User: The target is an N-acetyltransferase domain-containing protein.

Target sequence: MPSLTFRAPTPADTDRCFEIENTAYEGDEAATHAKIATRIAQYPQGFLLLEEDGIIVGFINSGCAHQVIMADEAFKELVGHDPDAPNVVIMSVVVDPAHQGKGYSTRLMEAFVEQARGLGKRTIHLMCKERHVALYRKLGYQYVRPSPSDHGGMAWHEMVMAL

Starting minibinder: SFIESLKEALAAAKTEEERAIVLSKYYREIEKGGHSEEDKEELMEIIRENIKEATRENLIEYYKFALEKLQ

Here is the predicted structure of the unmutated complex.
Amino acid sequence: MPSLTFRAPTPADTDRCFEIENTAYEGDEAATHAKIATRIAQYPQGFLLLEEDGIIVGFINSGCAHQVIMADEAFKELVGHDPDAPNVVIMSVVVDPAHQGKGYSTRLMEAFVEQARGLGKRTIHLMCKERHVALYRKLGYQYVRPSPSDHGGMAWHEMVMAL
Amino acid sequence: SFIESLKEALAAAKTEEERAIVLSKYYREIEKGGHSEEDKEELMEIIRENIKEATRENLIEYYKFALEKLQ
């Protein structure tokens, strides 16, 4: 049985998180190495790693906002982030493709939600692809609105959980 | 061998995403240590060839990152 652990990152974890972010099938939206480094450096408490037998296999990263504007691209570099703000905004939820199909994204989300509740946060917001809306509903998220592409590409969907 | 198993895994991959998963796995094995410089050089050459065929920018960025780390 593999040993699963959750922890906050250090700067030494940036390369591995970048690898996972950029080898996942949804890579068009993948954060740059610089953005991941910034998120680790500026808000490690909102960045949760899952390890399998001491190897990072997935993560969630986030920031906190007083007013949630999902279209705010600067927030992905934590511009406007306030760790005391009540609303959590998830920027990445990702599992190493080699370890998908083991329920690790659900395990990550459950641990992240518990952590956010322990911090007294009021909401968690995320954007997801259409195929994941039903999953997030089962996890306690409610649908808010679409954010469709003008080019006829895949739309993103805003979801929110009340904590 | 290391390189033979890599080439077999790449031949079985159907998409550039699957090839990236294979290359990521073998890159991590080199980073653990215990492989010859010849194996490392051959992995680097295979990664360079995959950059030429890659169409997704995130995979190109990852391959360049891996090459930089292997040097």
């Amino acid at each position: 049985m593999p040993s699963l652990t959750f922890r906050a990152p250090t700067p030494a974890d940036t390369d591995r998180c970048f690898e996972i972010e950029n080898t996942a099938y949804e890579g068009d939206e993948a954060a740059t190495h610089a953005k991941i480094a910034t998120r680790i450096a500026q808000y490690p408490q909102g960045f949760l790693l899952l390890e399998e037998d001491g190897i990072i296999v997935g993560f969630i990263n986030s920031g906190c906002a007083h007013q949630v504007i999902m279209a705010d691209e600067a927030f992905k570099e934590l511009v406007g982030h306030d760790p005391d703000a009540p609303n959590v905004v998830i920027m990445s939820v990702v599992v190493d493709p080699a370890h998908q199909g083991k329920g690790y994204s659900t395990r990550l989300m459950e641990a992240f939600v518990e952590q956010a509740r322990g911090l007294g946060k009021r909401t968690i917001h995320l954007m997801c692809k259409e195929r994941h809306v039903a999953l997030y509903r089962k996890l306690g998220y409610q649908y808010v609105r679409p954010s469709p592409s003008d080019h006829g590409g895949m739309a993103w969907h805003e979801m929110v959980m009340a904590l | 061998s290391f390189i033979e198993s890599l080439k077999e895994a790449l031949a079985a991959a159907k998409t550039e995403e699957e090839r990236a998963i294979v290359l990521s796995k073998y890159y991590r094995e080199i980073e653990k240590g215990g492989h010859s410089e010849e194996d490392k050089e051959e992995l680097m050459e295979i990664i360079r060839e995959n950059i030429k065929e890659a169409t997704r920018e995130n995979l190109i960025e990852y391959y360049k990152f891996a090459l930089e780390k292997l040097q």

Reply: Every structure and binding effect discussed here is computed rather than measured.

User: Is Y62L predicted to make the binder stickier to the target?

Reply: Yes, stickier in the prediction, so this mutant becomes the current lead. On binder helix 4, Tyr62 hydrogen-bonds to target Glu19 and rests against Glu19 and Thr23. Leucine keeps that packing and adds target Asn22, although both position 62 and binder Ser24 lose their hydrogen bonds to Glu19. A compact nonpolar fit may matter more here than those bonds.

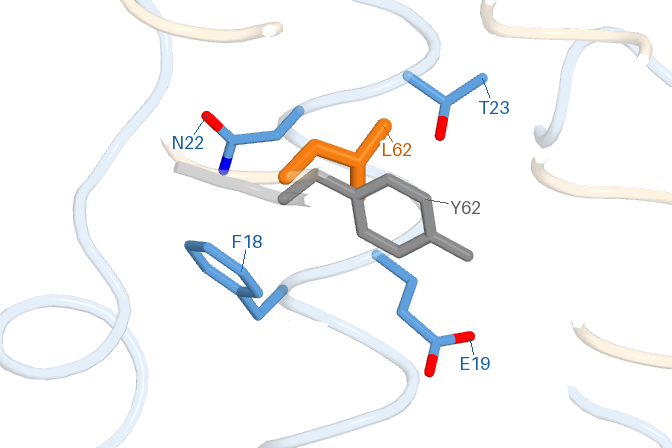
Y62L is shown with the old side chain in gray, the new one in orange, and target Phe18, Glu19, Asn22 and Thr23 in blue. Only one of the repeated predictions is pictured each time, with dashes for its possible hydrogen bonds; the text follows the consensus of the predictions, so the two can differ.

User: After E16L, is the binder expected to attach better?

Reply: No, it is expected to attach far less well. Glu16, on binder helix 2, has no steady contact with the target, yet the leucine mutant cannot be placed reliably. The contacts do not explain this loss.

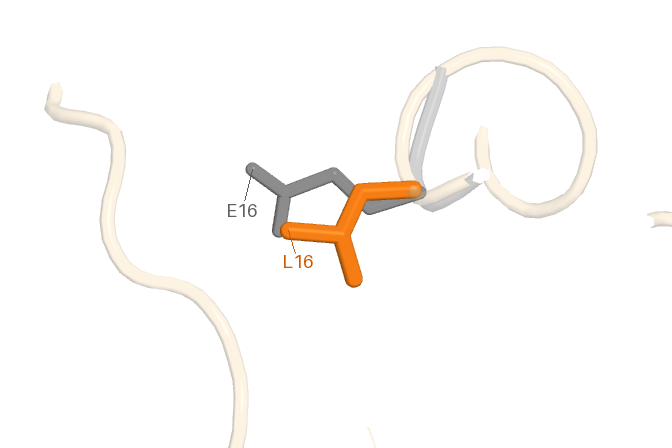
E16L is laid onto the earlier design's pose, with no target residue close enough to draw.

User: Do R56D and E61F together weaken predicted binding?

Reply: Yes, predicted binding is much weaker. In the current lead, loop residue Arg56 lies against target Glu26, and Glu61 on helix 4 grazes target Phe18. The mutant has no convincing bound arrangement. An aspartate near Glu26 could be repelled, but neither change is tested alone.

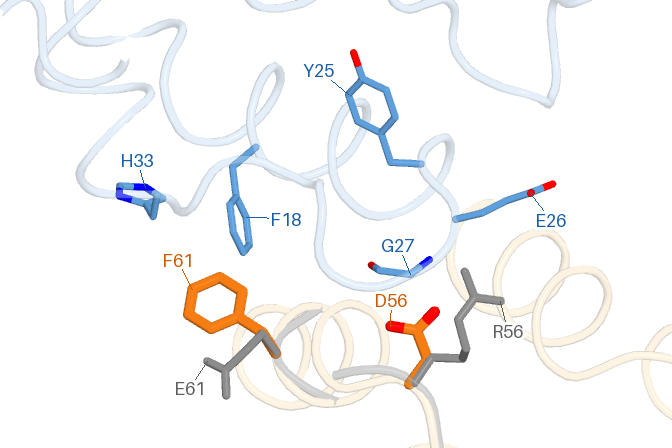
E61F and R56D are laid onto the earlier pose beside target Phe18, Tyr25, Glu26, Gly27 and His33.

User: Do A20K and E57K make a better or a worse binder in the model?

Reply: A better one, as modelled, and both changes carry forward. Ala20 on binder helix 2 has no lasting contact, whereas Lys20 leans on target Thr23 and hydrogen-bonds to the backbone of Asn22, Thr23 and Tyr25. Lysine's charged tip suits the carbonyls exposed where a helix ends. On binder helix 4, position 57 goes from no steady contact to brushing target Asp28, so Lys20 looks the likelier contributor, though it is not isolated. Elsewhere, binder Glu17 meets target Glu26, binder Arg56 shifts from Glu26 to Gly27, and binder Asn58 loses its bond to the Asn22 backbone.

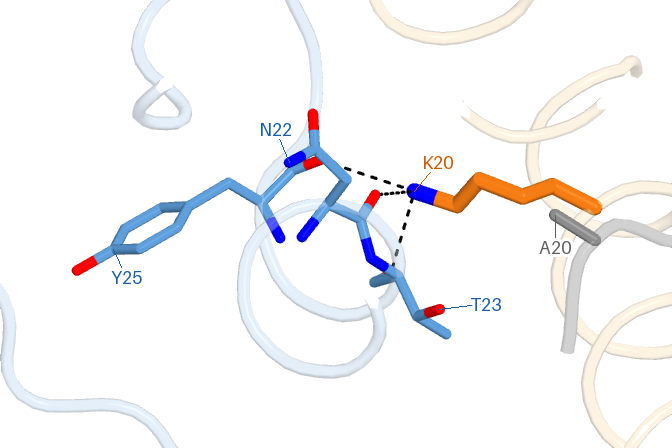
A20K is shown with target Asn22, Thr23 and Tyr25.

User: Does the mutant with E17F and K69L retain, exceed or fall short of the current lead's computed binding?

Reply: Its computed binding falls far short. Binder Glu17 on helix 2 sits against the like-charged target Glu26, while binder Lys69 on helix 4 forms a salt bridge with target Asp15. With both replaced, no dependable pose emerges. Losing the bridge and putting greasy groups beside acids could each contribute.

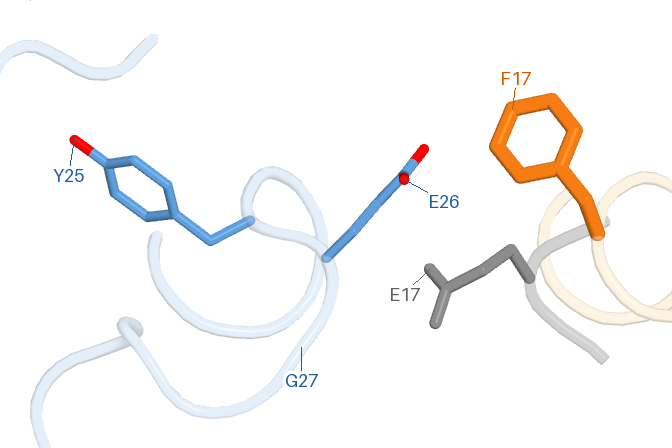
E17F is laid onto the earlier pose near target Tyr25, Glu26 and Gly27.

User: Are R28N and F65L predicted to make the binder stickier?

Reply: No, it is predicted to be less sticky. Arg28 on binder helix 2 lies near the like-charged target Arg16 but forms a salt bridge with Asp96; the shorter, neutral asparagine only skims target Ala98. On binder helix 4, Phe65 covers target Asp15 and Phe18, while leucine covers Asp15 and Glu19. Binder Asn58 gains contacts, but binder Ile21, Tyr27 and Lys69 lose their links to target Pro97, Glu19 and Asp15, respectively. Either change could be responsible.

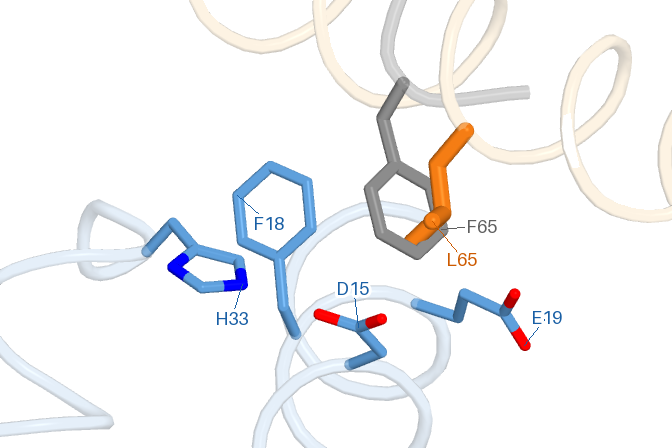
F65L is shown with target Asp15, Phe18, Glu19 and His33.

User: With S5E and R28K, does the modelled binder attach better?

Reply: No, it attaches less well in the model. Position 5 on binder helix 1 has no stable target contact before or after. Binder Lys28, like arginine, sits near target Arg16 and pairs with Asp96, so the contacts leave the decline unexplained.

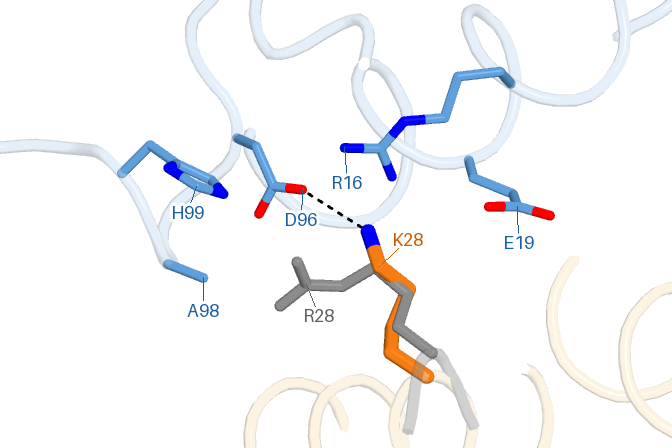
R28K is shown with target Arg16, Glu19, Asp96, Ala98 and His99.

User: Are E17Q and K32A expected to give a weaker binder?

Reply: No, a stronger one is expected, and this mutant becomes the current lead. Both changes are on binder helix 2. Gln17 stays against target Glu26, sheds the negative charge and donates a hydrogen bond to the backbone of target Thr23. That plausibly explains the gain, although K32A, with no steady contact either way, cannot be excluded. Binder Arg28 also settles against target Arg16, and binder Arg56 leaves target Gly27.

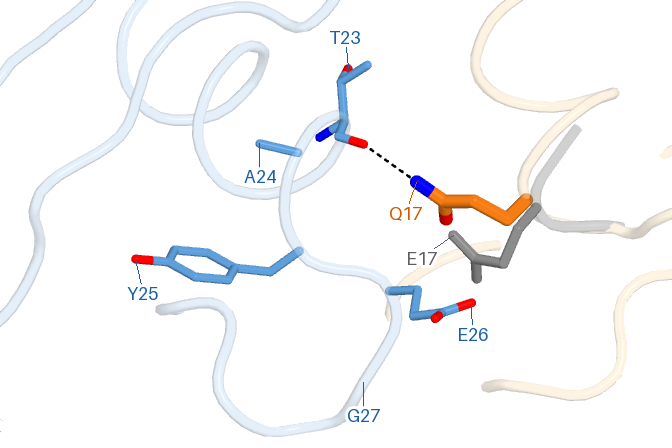
E17Q is shown with target Thr23, Ala24, Tyr25, Glu26 and Gly27.

User: Does Q17F give a better or a worse predicted binder?

Reply: A worse one, by the prediction. Binder Phe17 still touches target Glu26 but cannot make glutamine's hydrogen bond to the Thr23 backbone, which suggests that this bond is useful.

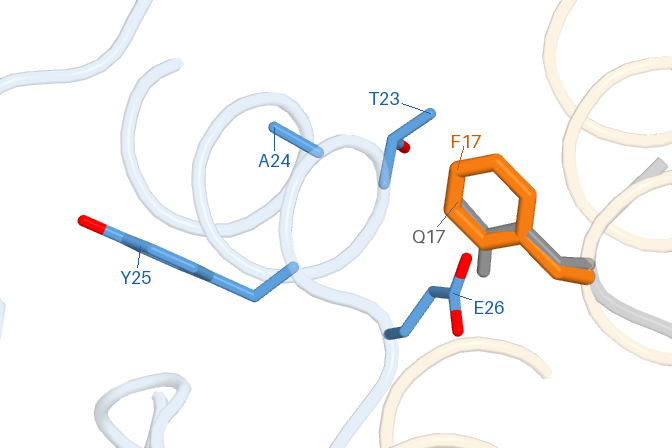
Q17F is shown with target Thr23, Ala24, Tyr25 and Glu26.

User: Does R28E match, exceed or fall short of the current lead's modelled binding?

Reply: Modelled binding falls far short. Binder Arg28 rests against target Arg16, so reversing its charge might seem attractive, yet the glutamate mutant finds no reliable placement. Repulsion from nearby target Glu19 and Asp96 may outweigh any attraction to Arg16.

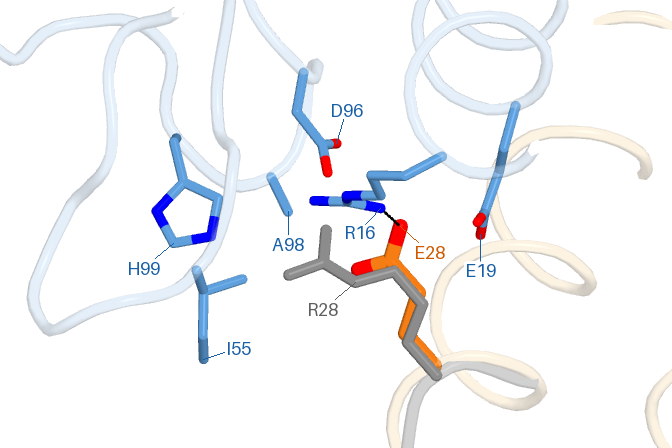
R28E is shown with target Arg16, Glu19, Ile55, Asp96, Ala98 and His99.

User: Is the binder computed to be stickier with N58L?

Reply: No, it is computed to be much less sticky. Asn58 on binder helix 4 hydrogen-bonds to the backbone of target Gly27. Leucine is similar in size but has no polar group, which may be why the mutant lacks a well-defined pose.

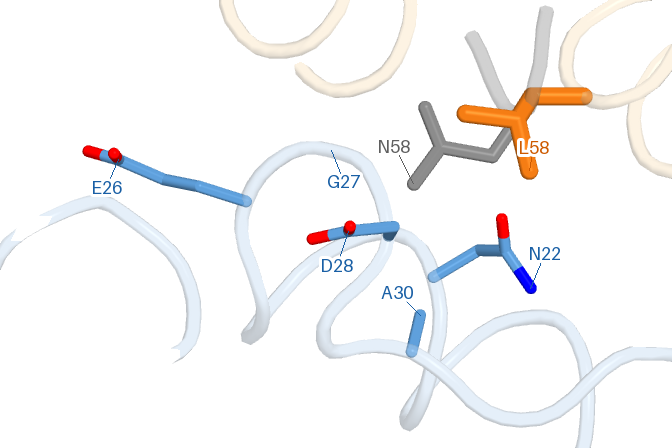
N58L is shown with target Asn22, Glu26, Gly27, Asp28 and Ala30.

User: After F65L alone, is the binder predicted to attach better?

Reply: No, about as before in the prediction, so the current lead keeps Phe65. Leucine preserves the packing with target Asp15 and Phe18 and adds Glu19. Among other shifts, binder Asn58 trades its bond to target Gly27 for one to Asn22, and binder Tyr27 leaves Glu19. The ring seems dispensable, which points to R28N in the earlier pair, although that pair is built on a different lead.

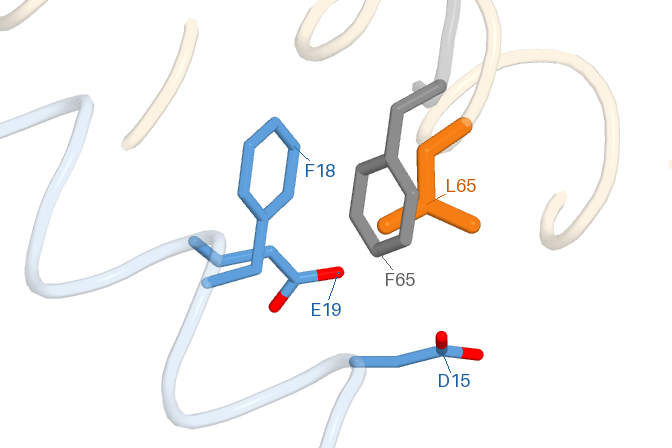
F65L is shown with target Asp15, Phe18 and Glu19.

User: Does K20Q weaken computed binding?

Reply: Yes, computed binding is far weaker. Binder Lys20 bonds to the target backbone at Asn22, Thr23 and Tyr25, and with glutamine no trustworthy complex emerges. A shorter, neutral amide probably cannot hold those carbonyls as lysine does.

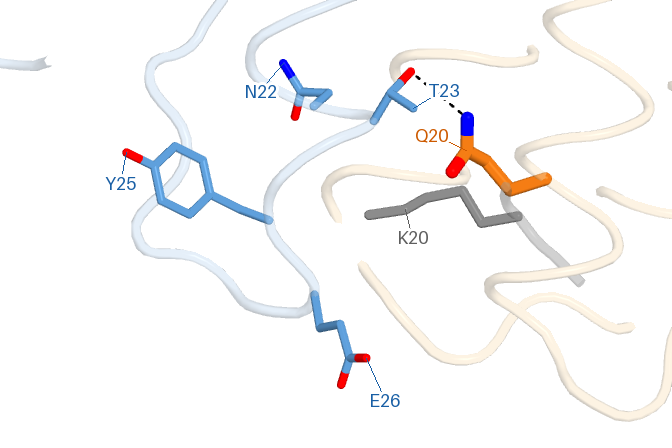
K20Q is shown with target Asn22, Thr23, Tyr25 and Glu26.

User: Do I21V and R28P make the modelled binder better or worse?

Reply: Much worse, as modelled. On binder helix 2, Ile21 meets target Pro97 and Arg28 meets target Arg16, but the mutant's position on the target is uncertain. Proline may distort the helix and valine may not reach Pro97; their effects cannot be separated.

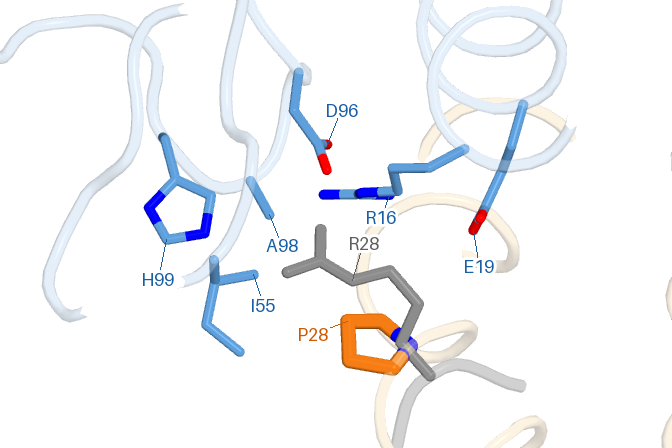
R28P is laid onto the earlier pose near target Arg16, Glu19, Ile55, Asp96, Ala98 and His99.

User: Does Y27Q retain, exceed or fall short of the current lead's predicted binding?

Reply: Predicted binding falls short by a wide margin. On binder helix 2, glutamine lies against target Glu19 just as Tyr27 does. However, binder Ser24 loses its hydrogen bond to target Thr23, and binder Arg28 and Glu61 lose their packing with target Arg16 and Phe18, respectively. Binder Asn58 gains bonds to the target backbone at Asn22 and Tyr25. The bulky ring may help seat the wider interface.

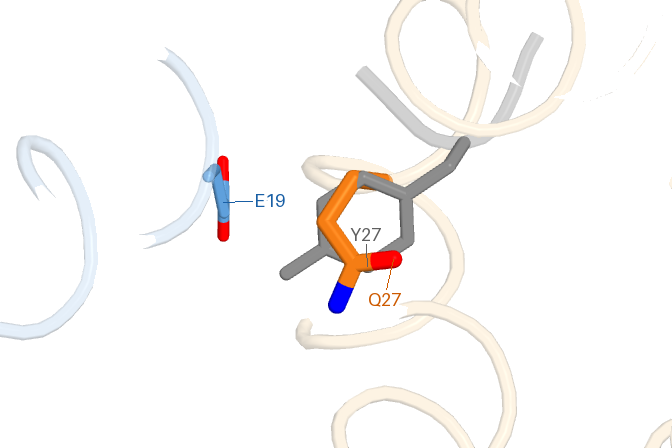
Y27Q is shown with target Glu19.

User: Is S24A expected to make the binder stickier?

Reply: Yes, it is expected to be stickier, and the change is kept. Ser24 on binder helix 2 hydrogen-bonds to target Thr23, while alanine simply nestles against it. Binder Lys69 also gains packing with target Asp15. Alanine's close fit and preference for helices may more than repay the lost bond.

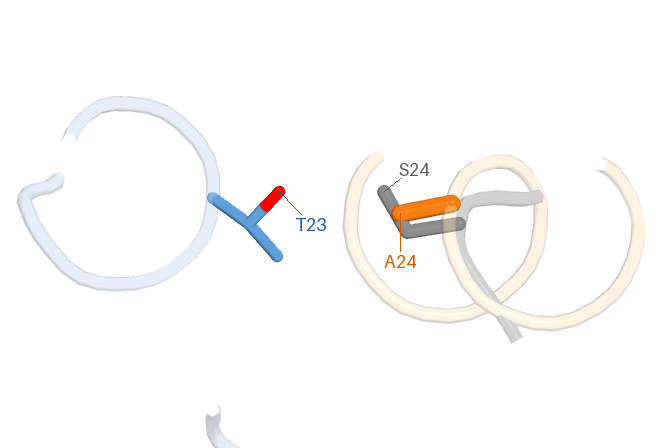
S24A is shown with target Thr23.

User: Which design comes out best overall?

Reply: The one carrying Y62L, A20K, E57K, E17Q, K32A and S24A. It is predicted to bind far better than the starting design, and its interface is modelled with confidence.

Final sequence: SFIESLKEALAAAKTEQERKIVLAKYYREIEAGGHSEEDKEELMEIIRENIKEATRKNLIELYKFALEKLQ

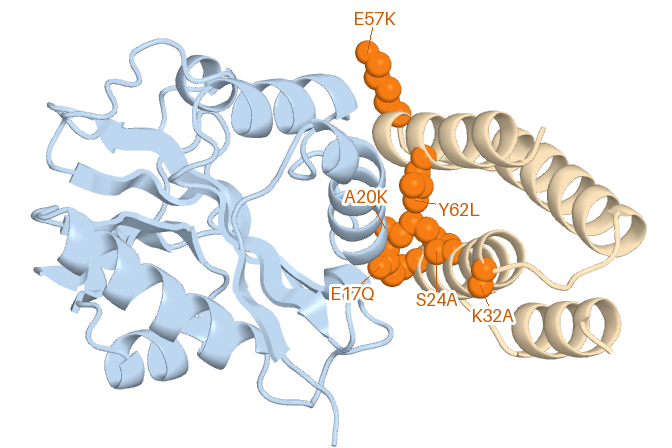
The final complex is shown with the target in pale blue, the binder in pale orange and the side chains that differ from the start as orange spheres.

User: What does this target want from a binder?

Reply: The predictions favor hydrogen bonds to the target backbone from Asn22 to Gly27, supplied by binder Lys20, Gln17, Arg56 and Asn58. Beside these, they favor compact nonpolar groups, with binder Ala24 on target Thr23, Leu62 on target Asn22 and Ile21 on target Pro97. They also favor keeping binder Tyr27 against target Glu19, Arg28 despite its nearness to target Arg16, and probably Lys69 paired with target Asp15. Binder position 65 accepts either phenylalanine or leucine over target Asp15 and Phe18.

On the binder, the predictions argue against nonpolar replacements at 16, 17 and 58, glutamine at 20 or 27, and glutamate at 28. Aspartate at 56 and the other replacements at 28 also look unfavorable, though that evidence comes only from paired changes.